Researcher: The target is Replication factor A protein 3 from Diversisporales, possibly a single domain of it: MSDVINKATPRINSTLLSKYRNEVVRLIGRVKESSKNSAVLEASDKGQIRILLSPETILQANKIVEIIGRVRDDHSLQELNTTNFGEEFDLDLYENAVQVAQKYSKLFF

The starting nanobody, numbered sequentially along its chain, is: QVQLVESGGGLVQAGGSLRLSCAASGRTSSIILMGWFRQAQGKEREFVATIMAIDGSTYYTNSVKGRFTISRDDATNTVYLQMNSLKPEDTAIYYCAAIAVAPGSGLGPGDFEEYWGQGTQVTVSS

The two are predicted to dock like this:
């Protein structure tokens, strides 16, 4: 599809990983720890998610980031793109957005 | 409670433009998204566009992509629908809608409430 950048990616939290196995998704969370090639994020529902980082990606603890990534069979998230939102992002409001998008996917999306 | 009031509808020639407004009042901080729907005479209401409060991300039905733009002014709690290149097929009553967090704030099913405006007529003549 020539407009891949316009294709919607589902917004998820930690409980939705099994629903989207092998799909590309969007997740916002706070970095709890980061090492070479991996990180742990706390998602908007407070669940922890292991992120498989590309070699060039460096995350800092306590920063809030958006990961666009592919859900692996073990429910880790393989990072394809990362955006840094700093430390002052409203994760509770984001959790409401995740829940609304799921509940109203046939009406408002 | 949230109240939604639409304005900006009217009669316009094909190829023309209109801008609809939806002013939200009441418990506006509880709003998670706002959107536009339309209903042509004799047809079911259909989704047009949505904007998310958290980050301003937008979603459109295919028939309006590239012609309609939804936007929000957070200071006034007003959502707009800029409608360009209008076609007779766009003739409908346009409704503003919102989804908001219900009082008592659980995050399970039924924790959100739907709100609808009364609608504004858009008529596109050929």
């Amino acid at each position: 599809m020539s407009d891949v950048i316009n294709k919607a990616t589902p917004r998820i939290n930690s409980t939705l990983l099994s629903k989207y196995r092998n799909e590309v998704v969007r997740l916002i969370g706070r970095v709890k720890e980061s090492s070479k090639n991996s990180a742990v994020l706390e998602a908007s529902d407070k669940g922890q998610i292991r992120i498989l980082l590309s070699p060039e990606t460096i995350l800092q603890a306590n920063k809030i980031v958006e990961i666009i990534g592919r859900v692996r069979d073990d429910h880790s998230l393989q990072e394809l793109n990362t955006t840094n939102f700093g430390e002052e992002f409203d994760l509770d409001l984001y959790e409401n957005a995740v829940q609304v998008a799921q509940k109203y996917s046939k009406l408002f999306f | 409670q949230v109240q939604l009031v639409e304005s900006g509808g009217g009669l316009v020639q094909a190829g023309g433009s209109l801008r609809l407004s939806c002013a939200a009042s009441g418990r506006t901080s509880s709003i998670i998204l706002m959107g536009w729907f339309r209903q042509a005479q004799g047809k079911e209401r259909e989704f047009v566009a949505t904007i998310m409060a958290i980050d301003g991300s937008t979603y459109y039905t295919n028939s309006v992509k590239g012609r309609f733009t939804i936007s929000r002014d957070d200071a006034t709690n007003t959502v707009y629908l800029q409608m360009n290149s209008l076609k007779p097929e766009d003739t409908a009553i346009y409704y503003c809608a919102a989804i908001a967090v219900a009082p008592g704030s659980g995050l399970g099913p039924g924790d959100f409430e739907e709100y609808w405006g009364q609608g504004t007529q858009v008529t596109v003549s050929s």

Modeller: Every structure here, and every rise, fall or standstill in binding, is computed rather than measured.

Researcher: Does the I32V, I54N variant gain or lose affinity compared with the starting design?

Modeller: It loses a great deal of predicted affinity. Originally, Ile32 in CDR1 rests on the target's helical Asn96, Ala97 and Val100, and Ile54 in CDR2 on its Phe89, Leu93 and Tyr94. The variant cannot be placed reliably. Shrinking one hydrophobic contact and making the other polar may remove too much support.

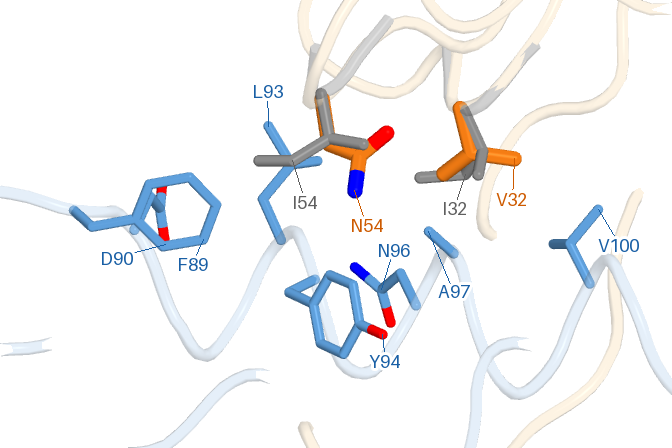
I32V and I54N overlaid on the earlier pose near target Val100 and Phe89, with old side chains gray, new ones orange and target residues blue. Each close-up shows one of several predicted models, with close polar atoms joined by dashes; the text counts only contacts that most of the models share.

Researcher: How does I54V with P109D look for binding?

Modeller: Promising: predicted binding improves, and this becomes the working design. Val54 keeps all three target partners of isoleucine, so a smaller branched side chain seems sufficient. In CDR3, position 109 goes from grazing target Lys103 to grazing Gln99, and the binder's Gly110 gains a backbone hydrogen bond to Gln99. Either substitution could be responsible.

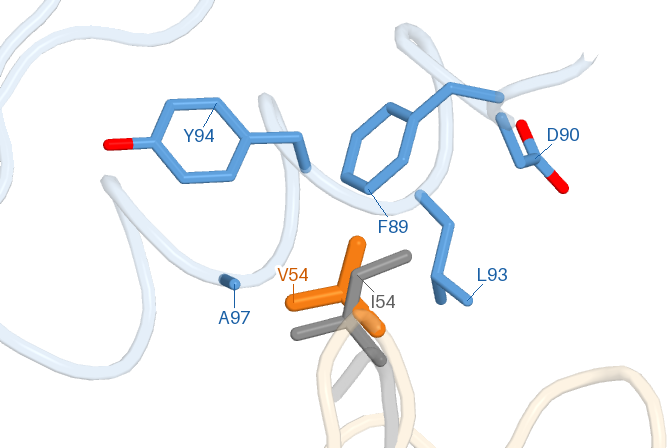
I54V beside target Phe89, Leu93 and Tyr94.

Researcher: Would A53I with I99V be a gain or a loss?

Modeller: Neither, as modelled, so the working design stands. Position 53 in CDR2 only brushes target Leu93, before and after. In CDR3, Val99 meets target Val100, Tyr104 and Phe108 just as Ile99 does, suggesting that this greasy patch accepts either branched hydrocarbon.

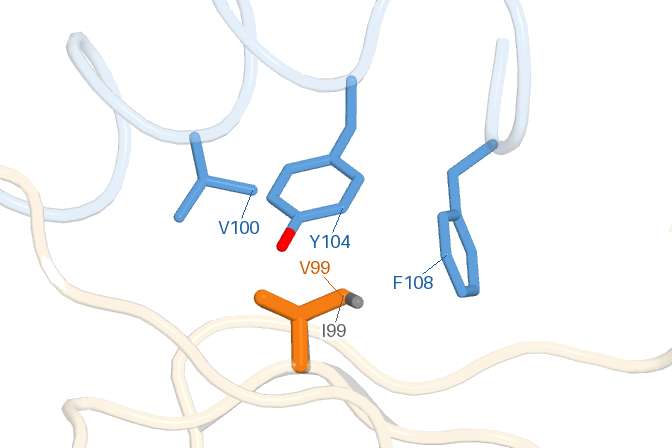
I99V beside target Val100, Tyr104 and Phe108.

Researcher: Do A97S and I99T reduce affinity?

Modeller: Yes, predicted affinity falls. The binder's Ala97 touches target Phe108, but serine finds no steady partner. Thr99 loses Phe108 and only skims Val100 and Tyr104. Nearby contacts rearrange, with framework Phe37 leaving target Leu107 and Phe108. Hydroxyl groups probably suit this nonpolar surface poorly.

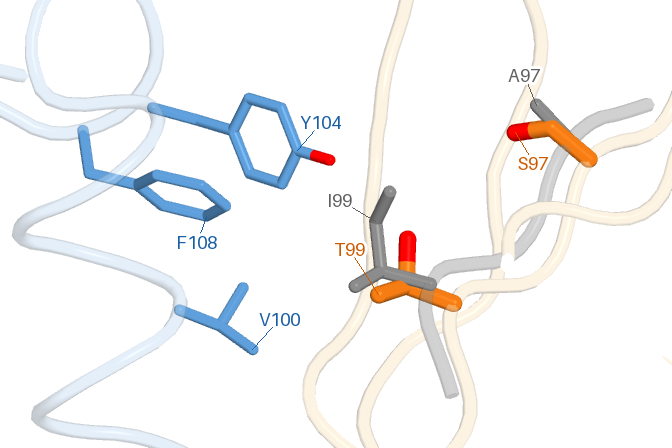
A97S and I99T near target Val100, Tyr104 and Phe108.

Researcher: T50V with E114L: good idea or bad idea?

Modeller: Good idea by the predictions: affinity rises, and both are carried forward. In CDR2, Thr50 hydrogen-bonds to the backbone of target Phe108, whereas valine lies against Phe108 and Ile5. In CDR3, Glu114 rests on target Tyr104, whereas leucine reaches target Leu107. The added hydrophobic pairing plausibly outweighs the lost bond and several lost contacts with target Phe109.

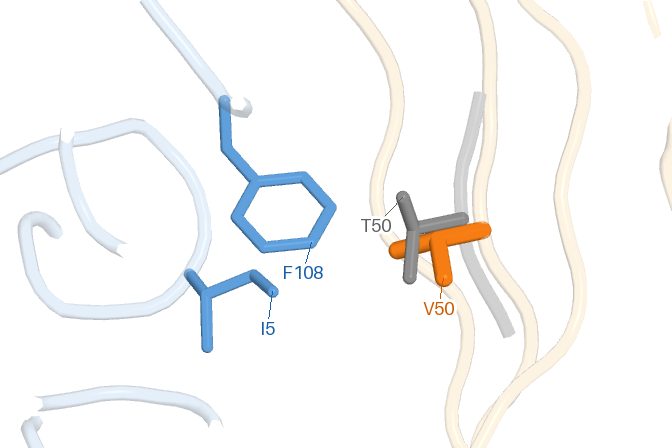
T50V beside target Ile5 and Phe108.

Researcher: Does I32D with F112I gain or lose affinity against that working design?

Modeller: It loses heavily in the prediction. Asp32 keeps only target Asn96, giving up Ala97 and Val100. Phe112 in CDR3 spans target Asn96, Gln99, Val100, Lys103 and Tyr104, with a backbone hydrogen bond to the last; isoleucine merely touches Val100 and Tyr104. The pose shifts, perhaps because both substitutions loosen the hold on one helix.

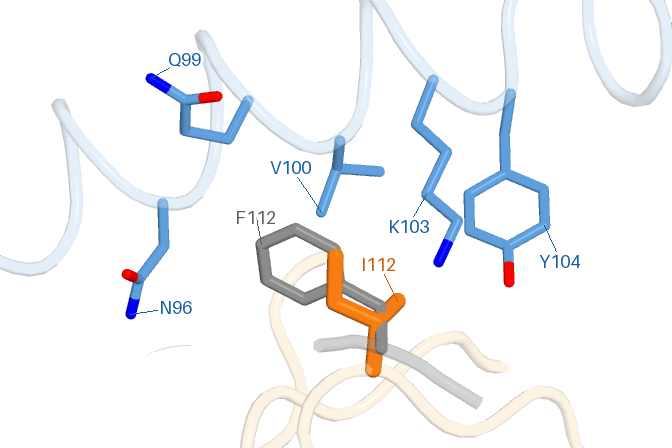
F112I beside target Asn96, Gln99, Val100, Lys103 and Tyr104.

Researcher: How does V54L with D55Y look?

Modeller: Very poor; predicted binding deteriorates sharply. Leu54 adds target Arg11 and Ala97 to valine's partners. In CDR2, Asp55 forms a salt bridge with Arg11, which tyrosine trades for contact with target Phe85 and Phe89. The binder's Ser57 and Tyr59 also lose their hydrogen bonds to Arg11. Extra packing apparently cannot replace that polar network.

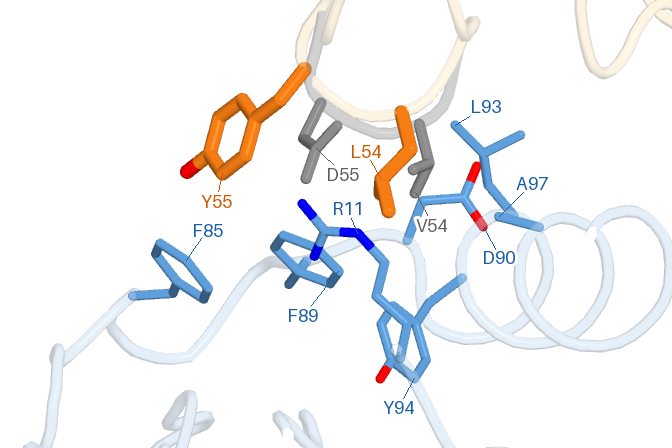
V54L and D55Y near target Arg11, Phe85 and Phe89.

Researcher: Would S57G with V101P be a gain or a loss?

Modeller: A predicted gain, and both join the working design. Gly57 in CDR2 gives up serine's hydrogen bond to target Arg11 and hardly touches it. Position 101 in CDR3 grazes target Asn96 either way, and the binder's Leu33 leaves target Val100. These contacts don't explain the improvement, though glycine and proline might favor a better loop shape.

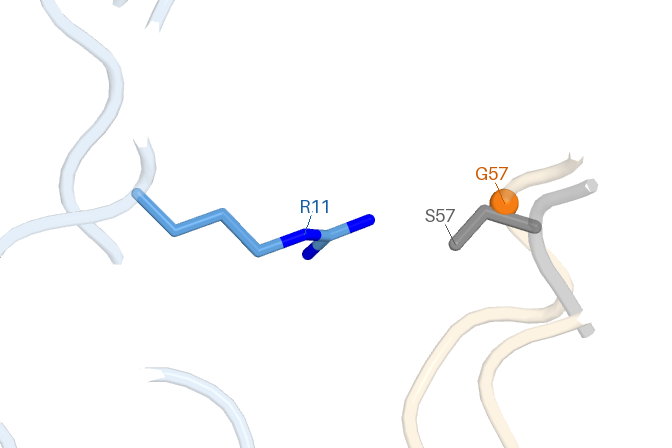
S57G beside target Arg11.

Researcher: Do V54L and L107D reduce affinity?

Modeller: Yes, by a large predicted margin. Leu54 meets the same target Phe89, Leu93 and Tyr94 as valine. The binder's Leu107, in CDR3, lies against target Asp92, while aspartate makes no lasting contact. Repulsion between the acids is plausible, but leucine's different shape at 54 could also matter.

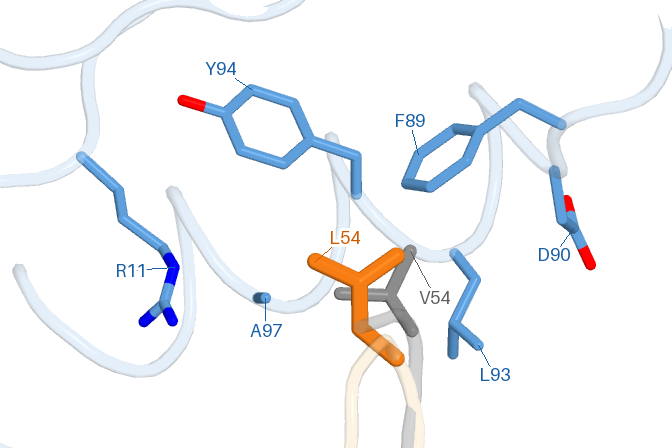
V54L beside target Phe89, Leu93 and Tyr94.

Researcher: Y59G with L114V: good idea or bad?

Modeller: Bad, with a steep computed drop. Tyr59 in CDR2 covers target Val4 and Ile5 and hydrogen-bonds to Arg11; glycine has no side chain for either job. Val114 meets target Tyr104 instead of Leu107, and the binder's Gly110 loses its bond to target Gln99. The cost may come from both sites.

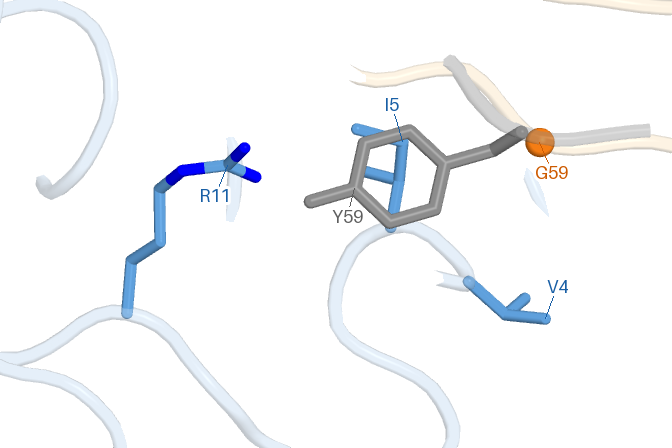
Y59G near target Val4, Ile5 and Arg11.

Researcher: Does Y59E with G110F gain or lose affinity?

Modeller: It is predicted to lose affinity. Glu59 touches target Phe109 in place of tyrosine's partners, forming no salt bridge with Arg11. Phe110 lies on target Glu95 and Gln99 but lacks glycine's backbone hydrogen bonds to Gln99 and Lys103. The binder's Phe47 and Val50 also release target Val4 and Ile5, suggesting that tyrosine helps hold that segment.

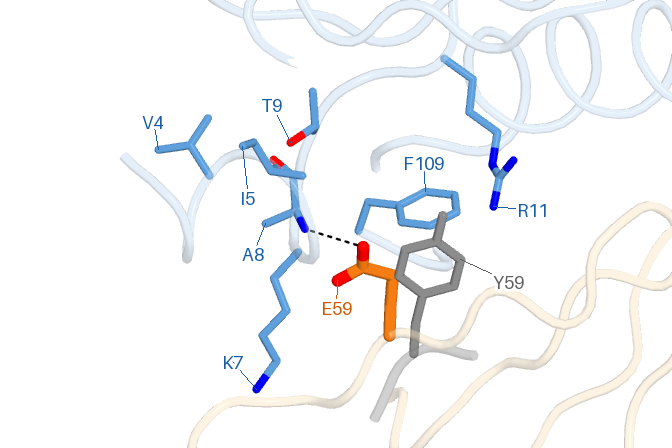
Y59E near target Val4, Ile5, Arg11 and Phe109.

Researcher: How about Y59T with G108Q?

Modeller: Poor; modelled binding weakens. Thr59 only grazes target Phe108 and Phe109, and the contacts with target Val4 and Ile5 again disappear. In CDR3, Gly108 brushes target Asn96 and Gln99, while glutamine settles on nothing. Threonine keeps a hydroxyl but probably lacks tyrosine's reach and flat surface.

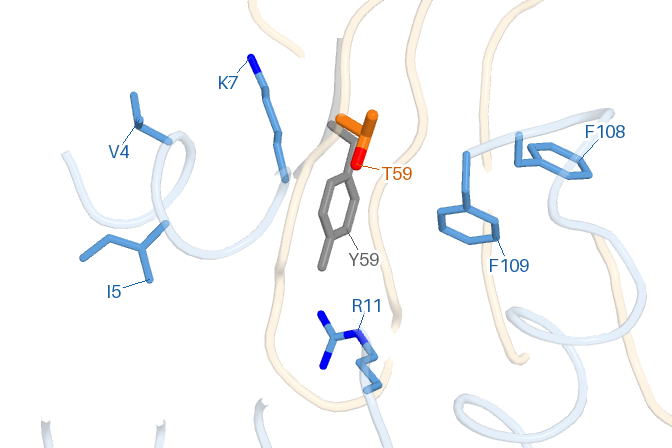
Y59T near target Val4, Ile5, Arg11 and Phe108.

Researcher: Would D55E with L114M be a gain or a loss?

Modeller: A large predicted loss. Glu55 retains the salt bridge to target Arg11, escapes the like charge of Glu66 and adds contact with Phe89 and Tyr94. Met114 still meets target Leu107. The binder's Phe47 leaves target Val4, and its Phe112 loses the hydrogen bond to Tyr104, but the contacts hardly account for so big a fall.

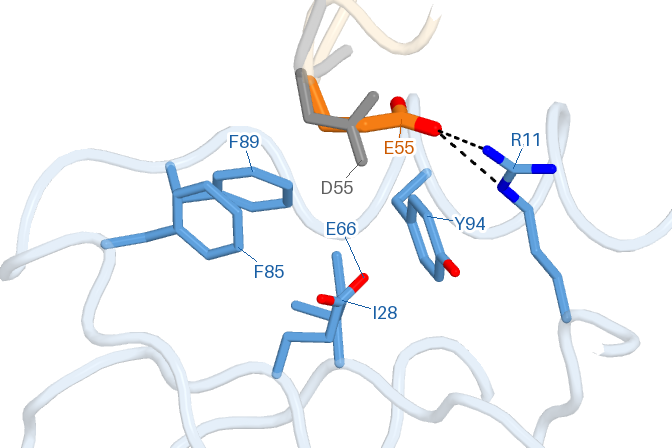
D55E near target Arg11, Glu66, Phe89 and Tyr94.

Researcher: Do V50I and F112L reduce affinity?

Modeller: Yes, the computed affinity declines. Ile50 keeps valine's contacts with target Ile5 and Phe108. Leu112 holds target Val100 and Tyr104 but loses Asn96, Gln99 and the backbone bond to Tyr104, while the binder's Gly110 loses its bond to Gln99. An aromatic ring seems to cover this helix better than an aliphatic chain.

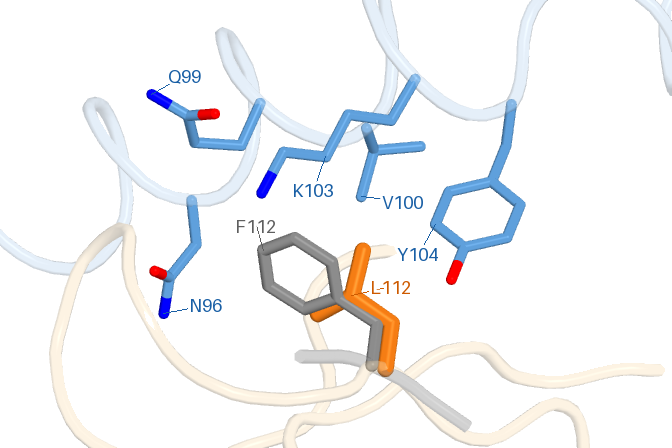
F112L beside target Asn96, Gln99, Val100 and Tyr104.

Researcher: I32N with Y59E: good idea or bad?

Modeller: Bad; predicted binding drops a long way. Asn32 still touches target Asn96 and Val100, exchanging packing on Ala97 for a hydrogen bond to its backbone. Glu59 merely skims target Ile5 and Lys7, without tyrosine's bond to Arg11. The new polar contact likely repays little of the lost hydrophobic burial.

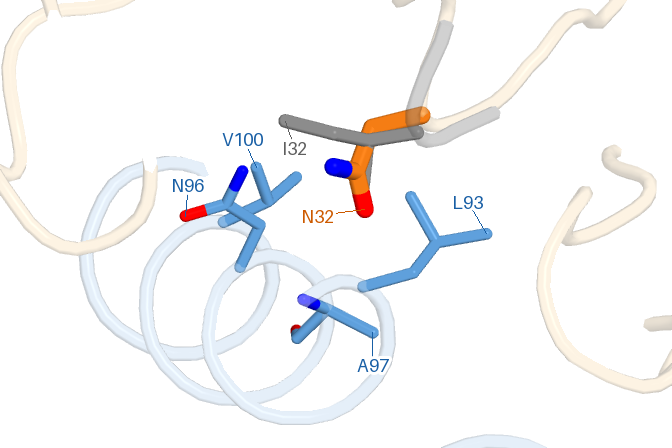
I32N beside target Asn96, Ala97 and Val100.

Researcher: Does V54I with D55E gain or lose affinity?

Modeller: It loses substantially, according to the prediction. Ile54, the starting residue, shares valine's partners. Glu55 again bridges to target Arg11 and touches Phe89 and Tyr94, while the binder's Leu107 leaves target Asp92. The contacts explain little, but with both glutamate variants faring badly, aspartate's shorter length may matter as well as its charge.

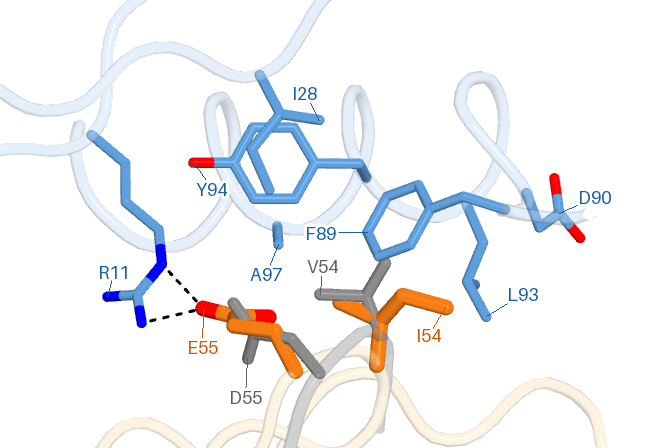
V54I and D55E near target Arg11, Phe89, Leu93 and Tyr94.

Researcher: How does I32F with L33F look?

Modeller: Very poor, with far weaker predicted binding. In the working design's CDR1, Ile32 sits on target Asn96, Ala97 and Val100, and Leu33 on Phe108. With two phenylalanines, no trustworthy arrangement emerges. The adjacent rings may be too bulky, though there are no new contacts to check that against.

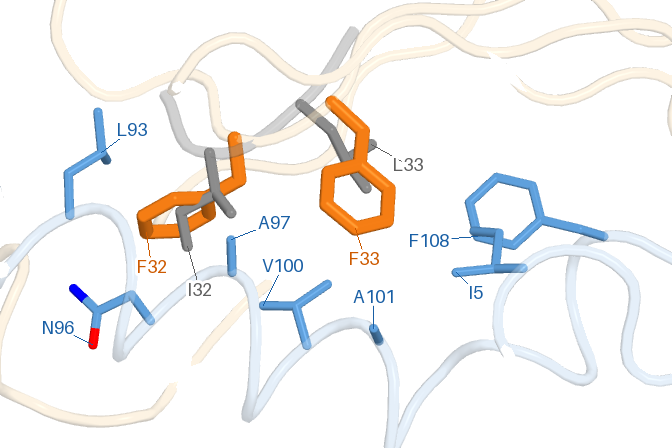
I32F and L33F near target Ala97, Val100 and Phe108.

Researcher: Would Y59G with G110L be a gain or a loss?

Modeller: A heavy computed loss. Gly59 scarcely reaches target Val4 and gives up Ile5 and Arg11. Leu110 lies against target Asn96 and Gln99, keeping glycine's backbone bond to Lys103 but not the one to Gln99. Removing tyrosine is a likely contributor, as the earlier Gly59 variant also falls sharply.

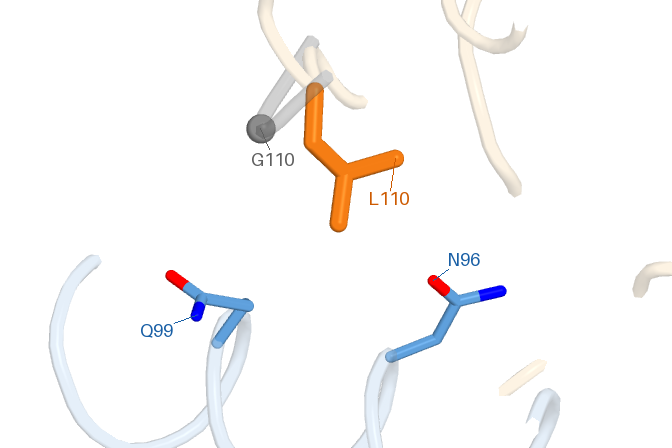
G110L beside target Asn96 and Gln99.

Researcher: Do I32Q and G108Y reduce affinity?

Modeller: Yes, greatly, as modelled. Gln32 hydrogen-bonds to target Asn96 and touches Val100, but loses isoleucine's contact with Ala97. Tyr108 lies on target Asp92 and Asn96, where glycine makes only glancing contacts. Meanwhile the binder's Phe47 and Tyr59 leave target Val4, and its Val50 leaves Ile5. Local additions may be disturbing the wider fit.

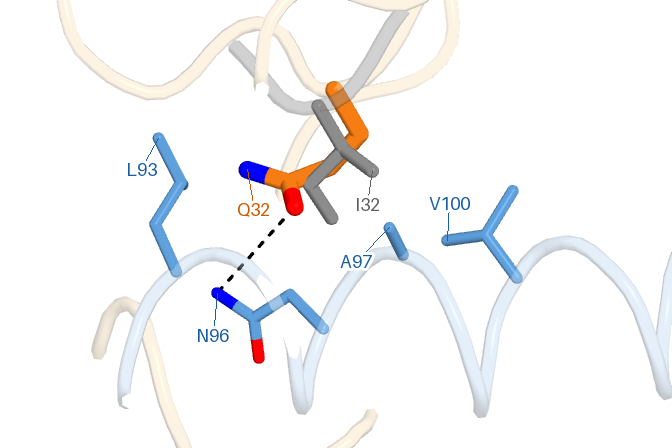
I32Q beside target Asn96, Ala97 and Val100.

Researcher: Which design is best overall?

Modeller: The one carrying T50V, I54V, S57G, V101P, P109D and E114L, predicted to bind far better than the start, with a confidently modelled interface. Its sequence is: QVQLVESGGGLVQAGGSLRLSCAASGRTSSIILMGWFRQAQGKEREFVAVIMAVDGGTYYTNSVKGRFTISRDDATNTVYLQMNSLKPEDTAIYYCAAIAPAPGSGLGDGDFELYWGQGTQVTVSS

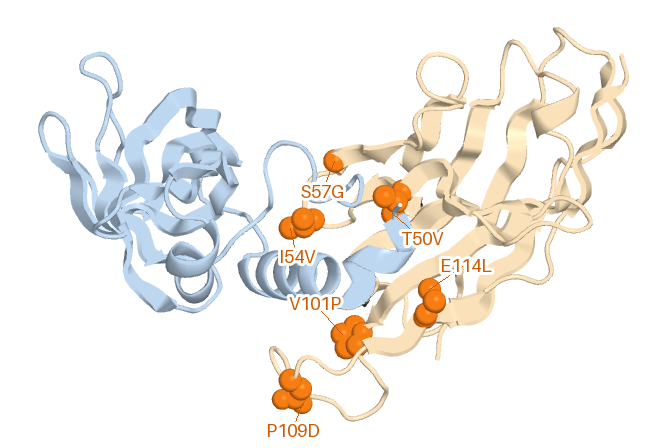
The final complex, with the target pale blue, the binder pale orange and side chains that differ from the start as orange spheres.

Researcher: What does this target want from a binder?

Modeller: Substitutions come in pairs, so individual preferences are inferences. The predictions favor hydrophobic cover along the target's helical surface from Asp92 to Phe108: binder Ile32 on Ala97 and Val100, isoleucine or valine at 99 on Val100 and Tyr104, and aromatic Phe112 across Asn96 to Tyr104. Binder Leu33 and Phe47 meet target Phe108, while Phe37 and Leu114 meet target Leu107. The binder's own Leu107 rests on Asp92, and its Gly110 offers backbone hydrogen bonds to Gln99 and Lys103.

In CDR2, they favor compact valines at 50, against target Ile5 and Phe108, and at 54, against Phe89, Leu93 and Tyr94. Target Arg11 is best served by the short acid Asp55 and by Tyr59, whose ring also covers Val4 and Ile5.

They disfavor polar replacements at binder positions 32, 54, 97, 99 and 107, loss of the rings at 59 and 112, and extra bulk at 32, 33, 54, 55, 108 and 110, even where it adds contacts.